Q: The target is the regulatory protein RecX from a Lachnospiraceae bacterium: MEELTRAKKRALYLLTDQDRTEKQLREKLEKTGYSGQVIEETIEYVRSFGYIDDLRYSVRYIEYYRSKKSAKRLRYDLLKKGVPADVIDSAFEEAGEWDERDQIRTLAEKKLSGKDMSDPKTYGKVANFLAGRGYRGDDIASVMREIFS

The starting antibody Fv is: VH: DVQLQESGPSLVKPSQTLSLTCSVTGDSVTKRLSSWIRKFPGNRLEYMGYVLSSGIMEYNPSLKSRISITRDTSKNQYYLDLNSVTTEDTATYYCANNPFVYWGQGTLVTVSA VL: DIVLTQSPATLSVTPGNSVSLSCRASQSILMPLHWYQQKSHESPRLLIKYSSERLSGIPSRFRGRGRGTRFRLSINSVETEDFGMYFCQQNFGLHITFGGGTKLEIK

A model of the two together, with the target as the first chain:
Amino acid sequence: MEELTRAKKRALYLLTDQDRTEKQLREKLEKTGYSGQVIEETIEYVRSFGYIDDLRYSVRYIEYYRSKKSAKRLRYDLLKKGVPADVIDSAFEEAGEWDERDQIRTLAEKKLSGKDMSDPKTYGKVANFLAGRGYRGDDIASVMREIFS
Amino acid sequence: DVQLQESGPSLVKPSQTLSLTCSVTGDSVTKRLSSWIRKFPGNRLEYMGYVLSSGIMEYNPSLKSRISITRDTSKNQYYLDLNSVTTEDTATYYCANNPFVYWGQGTLVTVSA
Amino acid sequence: DIVLTQSPATLSVTPGNSVSLSCRASQSILMPLHWYQQKSHESPRLLIKYSSERLSGIPSRFRGRGRGTRFRLSINSVETEDFGMYFCQQNFGLHITFGGGTKLEIK
């Protein structure tokens, strides 16, 4: 009873400090040393009142970082933060579609800076760089075709 | 859309048990926090208690010995039982969900001899 | 328990003017302070969660702010549909509590 009360207050304190996924909050409470039962009851409490919400977290993360990271990288980041794959799918649906070709163009132009555009290897090196960043092949090809034309 | 509706008696005699039902449509009672709130004459609101999706419950300590909140997942309903009522329990009773985004209409319960 | 004291108890205003409603907590609240509107014969309606986040569909003339022990709900250019009761509610302490309410009425 008293341990659960302390755990609830600790969880609220940690969530005021920064937005967190359920896994991130669980890990913080485990490090403090609360029992597993107390941790799970605390997680249920904060989830039920909406203090944590992995879907909300994921949508905000996608919206904030989609100008800087590919959709593939965003998905990887959220998996690493402990968000379940089905919640990530829902978050991408809620965030809606966006066009990554502007991001690809910006990165491609930076990578092409100072390169010999007539070198047959230049296209492939830049395209492979963009693929390594997780961008879609169709989008890469579309942007690279425009740049090299 | 989620909708909640309170049902039960509008008049209860002192010393009896007040029993109310909240019927939920558009969502499952097991997905969201289920709660009861009452509004006294004079516009004071009092949070009575909740049951989490897991079945864990917490009651307002002023009601702790008299209150029970239960649910029936097959009927998609949850219930309030308040024992040993007095005229001071006269209020409009609300059920609320998610946690307080969706509210029922409220039902006035008068405790009178 | 955390006591929420709302002031004033009644606030008379001419439509078009702006008002600020106060909610004071008996101890510091980190984030979970919420604002509700209740018009006559209606259920409470959540306006602002977490001190400052308006719910979808709430007009931008409603603004919440505050931290610690002092919180405010501002209504810019009050409209006739805004009259009614306003409550604050906290969910930081062991138990949920509501403020005593402020009645917003036409002057």

Where is the site?

A: It is mostly helical, spanning target residues from Thr5 to Thr16 and Glu41 to Arg60, with a loop from Gly50 to Asp53. Every binding verdict comes from assessing a computed structure's interface; nothing is measured. Binder residues are marked HC or LC, for heavy or light chain, and unmarked residues are the target's. Numbering is sequential along each chain.

Q: The start has no reliable pose to read contacts from. What does HC Y50H/S53L with LC P32Y/I96N do?

A: It is predicted to boost binding greatly and becomes the incumbent. HC His50 rests against Phe49, which LC Asn96 grazes. HC Leu53 meets Arg47 and Ser48, and its backbone hydrogen-bonds to Glu44 and Ser48. LC Tyr32 lies against Leu12 and Tyr51 and hydrogen-bonds to Leu12's backbone. Covering these nonpolar and aromatic residues plausibly anchors the Fv, though no single substitution can be credited.

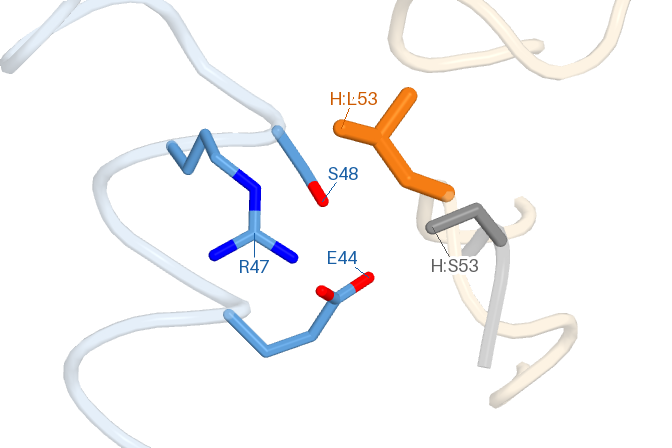
HC S53L near target Glu44, Arg47 and Ser48, with the old side chain gray, the new one orange and target residues blue. Only one of the repeated predictions is pictured each time, with dashes for its possible hydrogen bonds; a bond that most other predictions lack is treated as absent in the text.

Q: HC Arg32 forms a salt bridge with Asp53. What about HC R32Y?

A: Predicted binding is essentially unchanged, so the incumbent stays. The tyrosine finds no steady partner, and LC Arg67 loses its bridge to Asp17. A new contact between LC Asn91 and Phe49 may partly compensate.

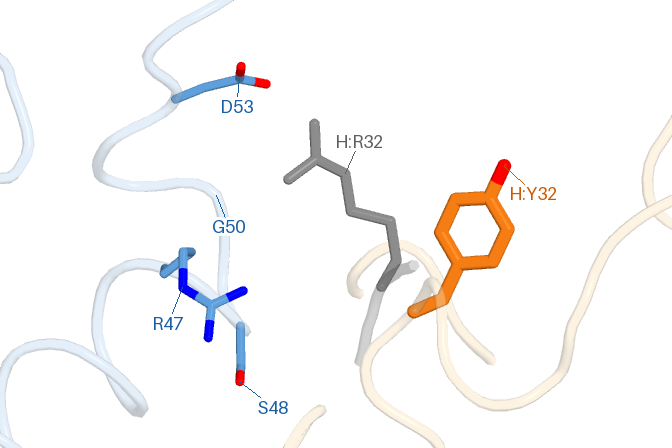
HC R32Y near target Arg47, Ser48, Gly50 and Asp53.

Q: And HC L52I, where leucine touches Glu44, Tyr45 and Ser48?

A: That is a large predicted loss, leaving no dependable pose. Isoleucine branches closer to the backbone, which may fit poorly against this helix.

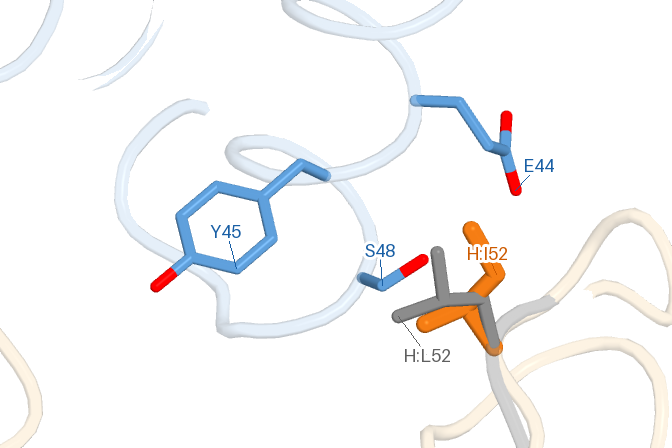
HC L52I beside target Glu44, Tyr45 and Ser48.

Q: LC Asn91 sits against Tyr51, hydrogen-bonding through both backbone and side chain. How does LC N91I fare?

A: It is expected to help and is carried forward. Isoleucine keeps the backbone bond and the packing, while HC Phe100 gains contact with Phe49. A nonpolar neighbor may suit Tyr51's ring better than an amide does.

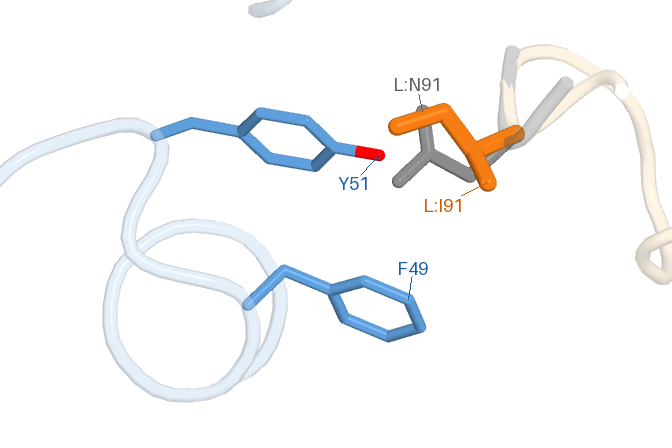
LC N91I with target Phe49 and Tyr51.

Q: HC Ser54 hydrogen-bonds to Glu44, HC Pro99 touches Phe49, LC Phe92 covers Lys9 and Leu12, and LC Gly93 grazes Tyr45. What of HC S54R/P99G with LC F92S/G93N?

A: Predicted binding is sharply reduced. HC Arg54 gains a salt bridge to Glu44, but HC Gly99 hardly reaches Phe49, and LC Ser92 only brushes Leu12. The lost hydrophobic packing probably outweighs the new charge pair.

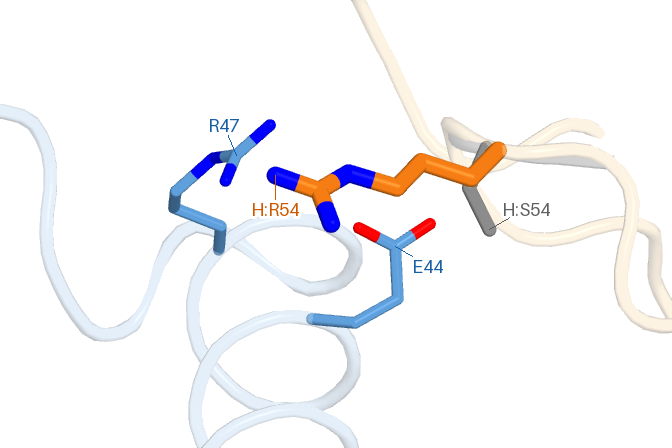
HC S54R near target Glu44 and Arg47.

Q: HC F100M with LC L30I/Y32W/F92R replaces residues touching Phe49, Tyr13, Leu12, Tyr51 and Lys9. What happens?

A: The design is predicted to be very damaging and cannot be placed reliably. Changing several aromatic contacts together may spoil the fit, but the blame cannot be assigned.

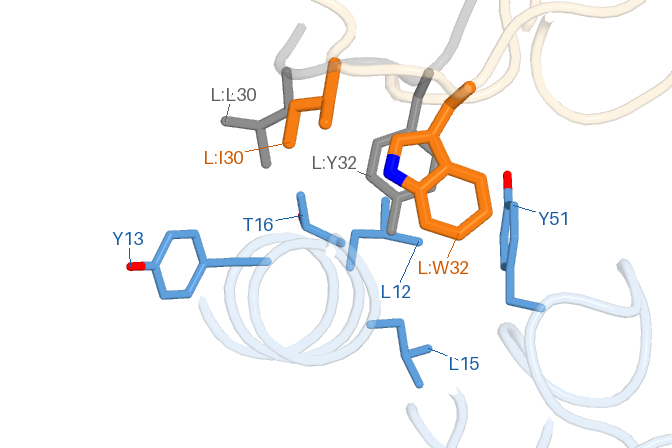
LC L30I/Y32W among target Leu12, Tyr13, Thr16 and Tyr51.

Q: HC Leu33 contacts Ser48 and Phe49, while HC Asn98 has no steady partner. What does HC L33A/N98G give?

A: A predicted gain, and a new incumbent. HC Ala33 keeps both contacts and adds a backbone-to-backbone hydrogen bond with Ser48, while HC Gly98 skims Ser48 and Phe49. HC Arg32 now bonds to Arg47's backbone, although HC Leu52 and HC Leu53 give up some contacts. Together, the smaller residues may let the HC 32–33 backbone settle closer.

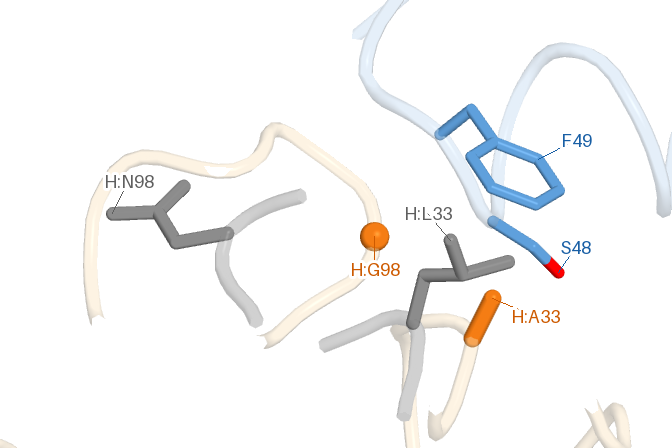
HC L33A/N98G beside target Ser48 and Phe49.

Q: HC Leu52 now touches only Glu44, and LC Tyr32 meets Leu12, Thr16 and Tyr51. How about HC L52F with LC Y32F?

A: The pair is expected to hurt. HC Phe52 adds contacts with Tyr45, Ser48 and Phe49, while LC Phe32 keeps its packing but cannot hydrogen-bond to Leu12's backbone. Either the missing hydroxyl or the bulkier HC residue could be responsible.

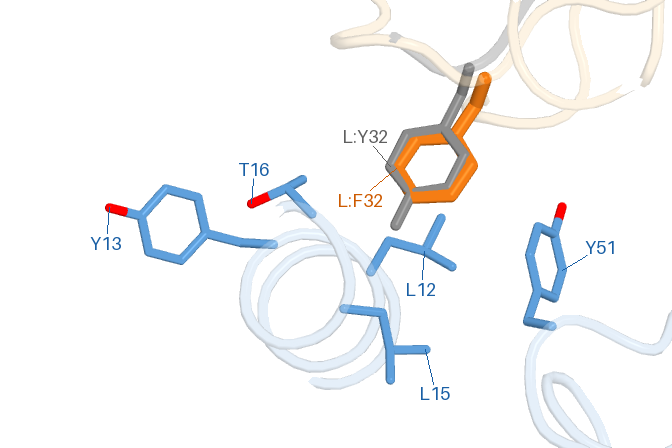
LC Y32F among target Leu12, Tyr13, Thr16 and Tyr51.

Q: LC Asn96 has no consistent contact at this point. Does LC N96L matter?

A: It is predicted to be tolerated, but is not kept. Leucine only brushes Tyr45 and Phe49, perhaps too lightly to count.

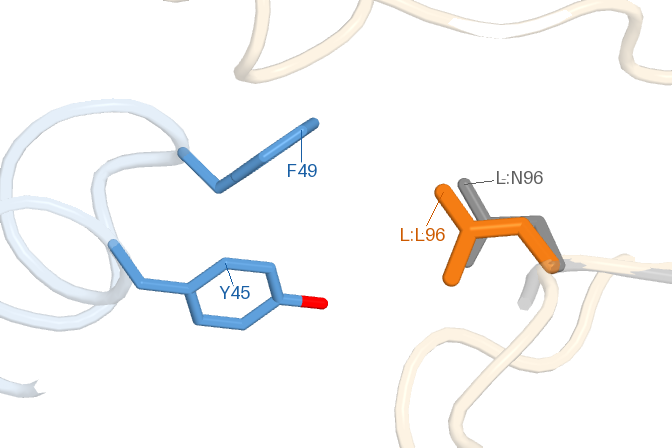
LC N96L near target Tyr45 and Phe49.

Q: What about HC R32N/A33V, where arginine engages Arg47 and Asp53, and alanine Ser48 and Phe49?

A: It is predicted to diminish binding greatly. HC Asn32 loses both the salt bridge and the hydrogen bond. HC Val33 still packs but lacks the backbone bond to Ser48, possibly because its branched side chain holds the loop away.

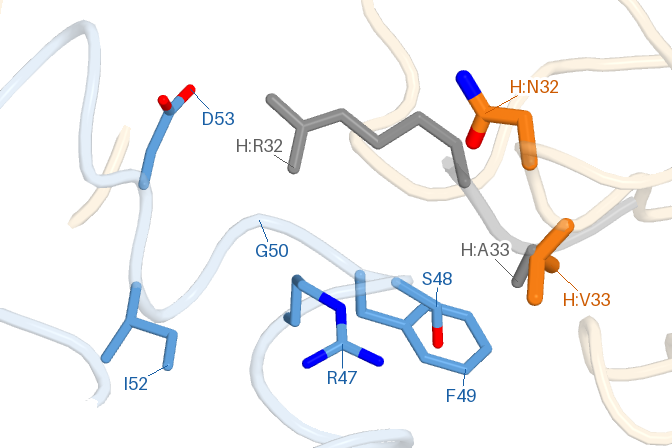
HC R32N/A33V near target Arg47, Ser48, Phe49 and Asp53.

Q: And HC V101E, at a valine with no steady target contact?

A: Predicted binding stays about level, and the incumbent stands. Glutamate finds no partner either, which probably explains the indifference.

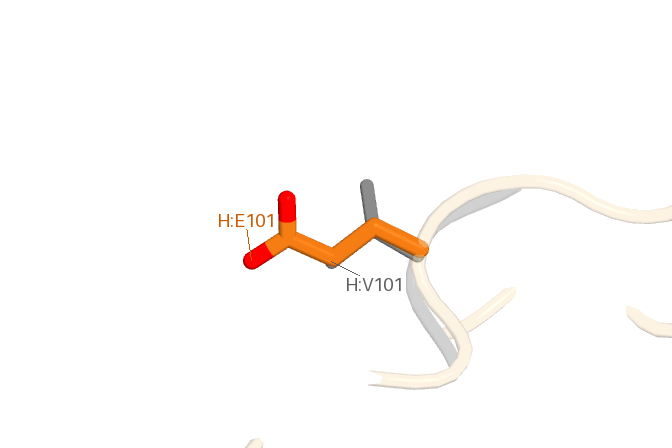
HC V101E, with no target residue close enough to draw.

Q: HC Ser34 also lacks a stable contact. What does HC S34M do?

A: It is predicted to be neutral and is left out. Even the longer methionine makes no lasting contact with RecX.

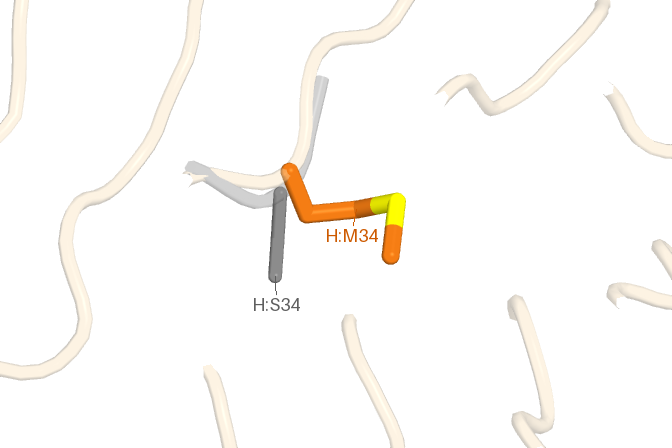
HC S34M, with no target residue near enough to show.

Q: LC Met31 leans on Thr16. How does LC M31I compare?

A: Predicted binding is much the same, so methionine stays. Isoleucine still touches Thr16, and nearby losses in packing may be offset by new polar contacts to Thr16 and Asp17.

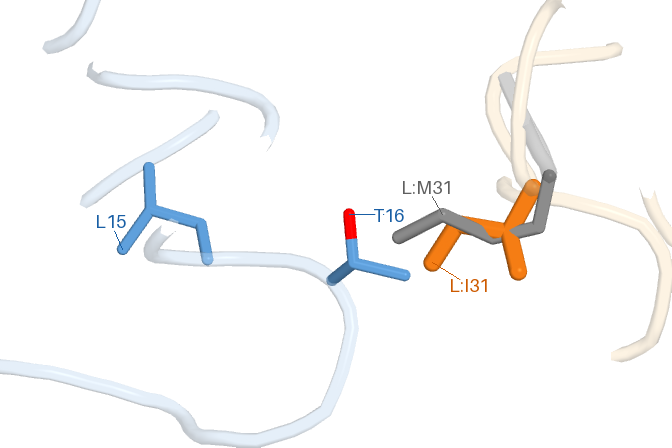
LC M31I beside target Leu15 and Thr16.

Q: HC Phe100 lies against Phe49. What follows from HC F100L?

A: A large predicted loss. Leucine holds no steady target contact, suggesting that the ring's reach and flat face are needed to engage Phe49.

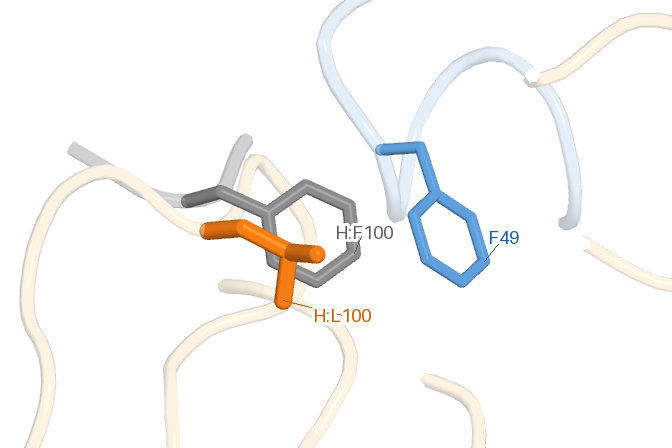
HC F100L with target Phe49.

Q: LC Y32N/I91T/F92M/L94F alters residues touching Thr5, Lys9, Leu12, Thr16 and Tyr51. What is the verdict?

A: It is expected to hurt badly, and no trustworthy pose emerges. Losing nonpolar cover over Leu12 and Tyr51 is a plausible cause, though no substitution is isolated.

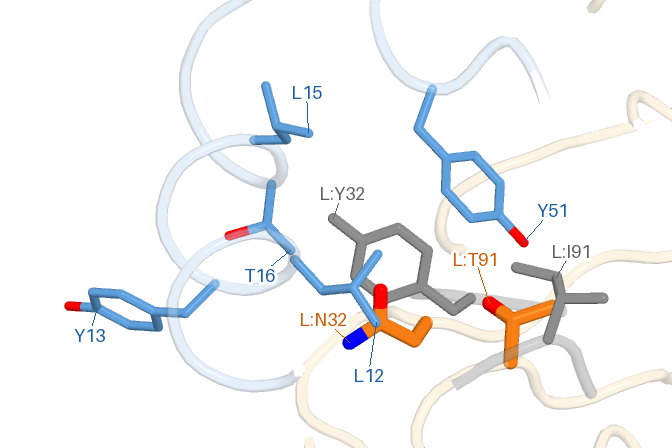
LC Y32N/I91T among target Leu12, Tyr13, Thr16 and Tyr51.

Q: HC R32K/A33G/L52K changes residues contacting Glu44, Arg47, Ser48, Phe49 and Asp53. How does it fare with LC L30P, where leucine touches Tyr13 and Thr16?

A: Predicted binding is greatly reduced. Without a reliable pose, contacts cannot explain why, though glycine and proline may both disturb loop shape.

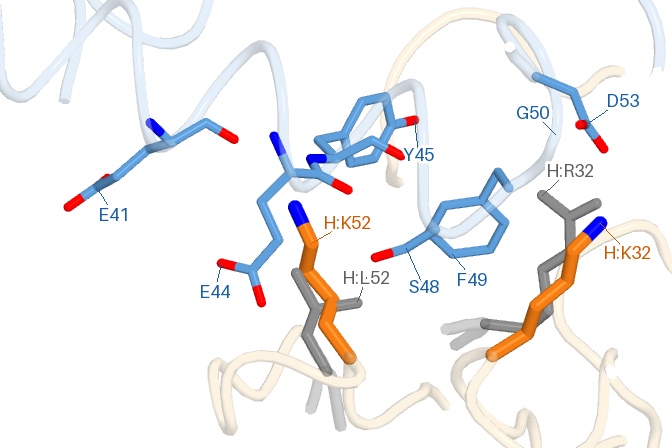
HC R32K/L52K laid onto the incumbent's pose, near target Glu44, Tyr45, Ser48 and Asp53.

Q: Which design is best overall?

A: The one combining HC L33A/Y50H/S53L/N98G with LC P32Y/N91I/I96N. Its interface is confidently modelled, and predicted binding is greatly improved over the start.

Its sequence is: VH: DVQLQESGPSLVKPSQTLSLTCSVTGDSVTKRASSWIRKFPGNRLEYMGHVLLSGIMEYNPSLKSRISITRDTSKNQYYLDLNSVTTEDTATYYCANGPFVYWGQGTLVTVSA VL: DIVLTQSPATLSVTPGNSVSLSCRASQSILMYLHWYQQKSHESPRLLIKYSSERLSGIPSRFRGRGRGTRFRLSINSVETEDFGMYFCQQIFGLHNTFGGGTKLEIK

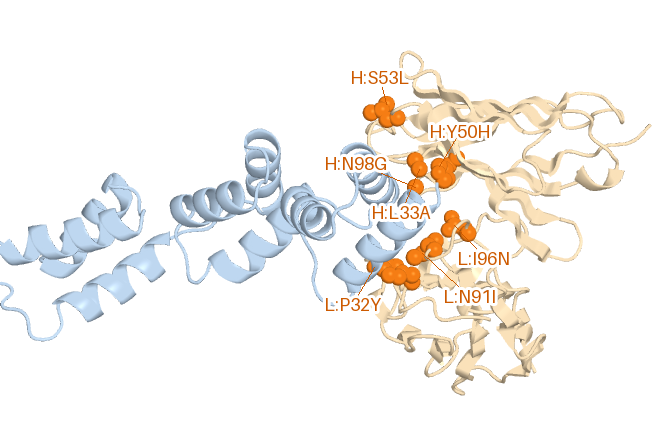
The final complex, with the target pale blue, the binder pale orange and side chains that differ from the start as orange spheres.

Q: What does this target want from a binder?

A: The predictions favor nonpolar and aromatic cover over Phe49, Tyr51 and Leu12. Phe49 is met by HC His50, HC Pro99 and HC Phe100, whose ring leucine cannot replace. Tyr51 suits the nonpolar LC Ile91, and HC 52 prefers leucine to isoleucine. The aromatic LC Tyr32 and LC Phe92 at Leu12, and a small HC Ala33 bonding to Ser48 alongside HC Gly98, are supported only by grouped substitutions.

Salt bridges join HC Arg32 to Asp53, HC Glu58 to Lys8 and LC Glu53 to Arg60, though the first appears dispensable in an earlier incumbent. The substitutions at HC 34, HC 101 and LC 31, like LC N96L, make little predicted difference. The predictions argue against stripping rings from the central contacts, branching near the backbone at HC 52, and giving up the hydrogen bonds to the backbones of Leu12 and Ser48.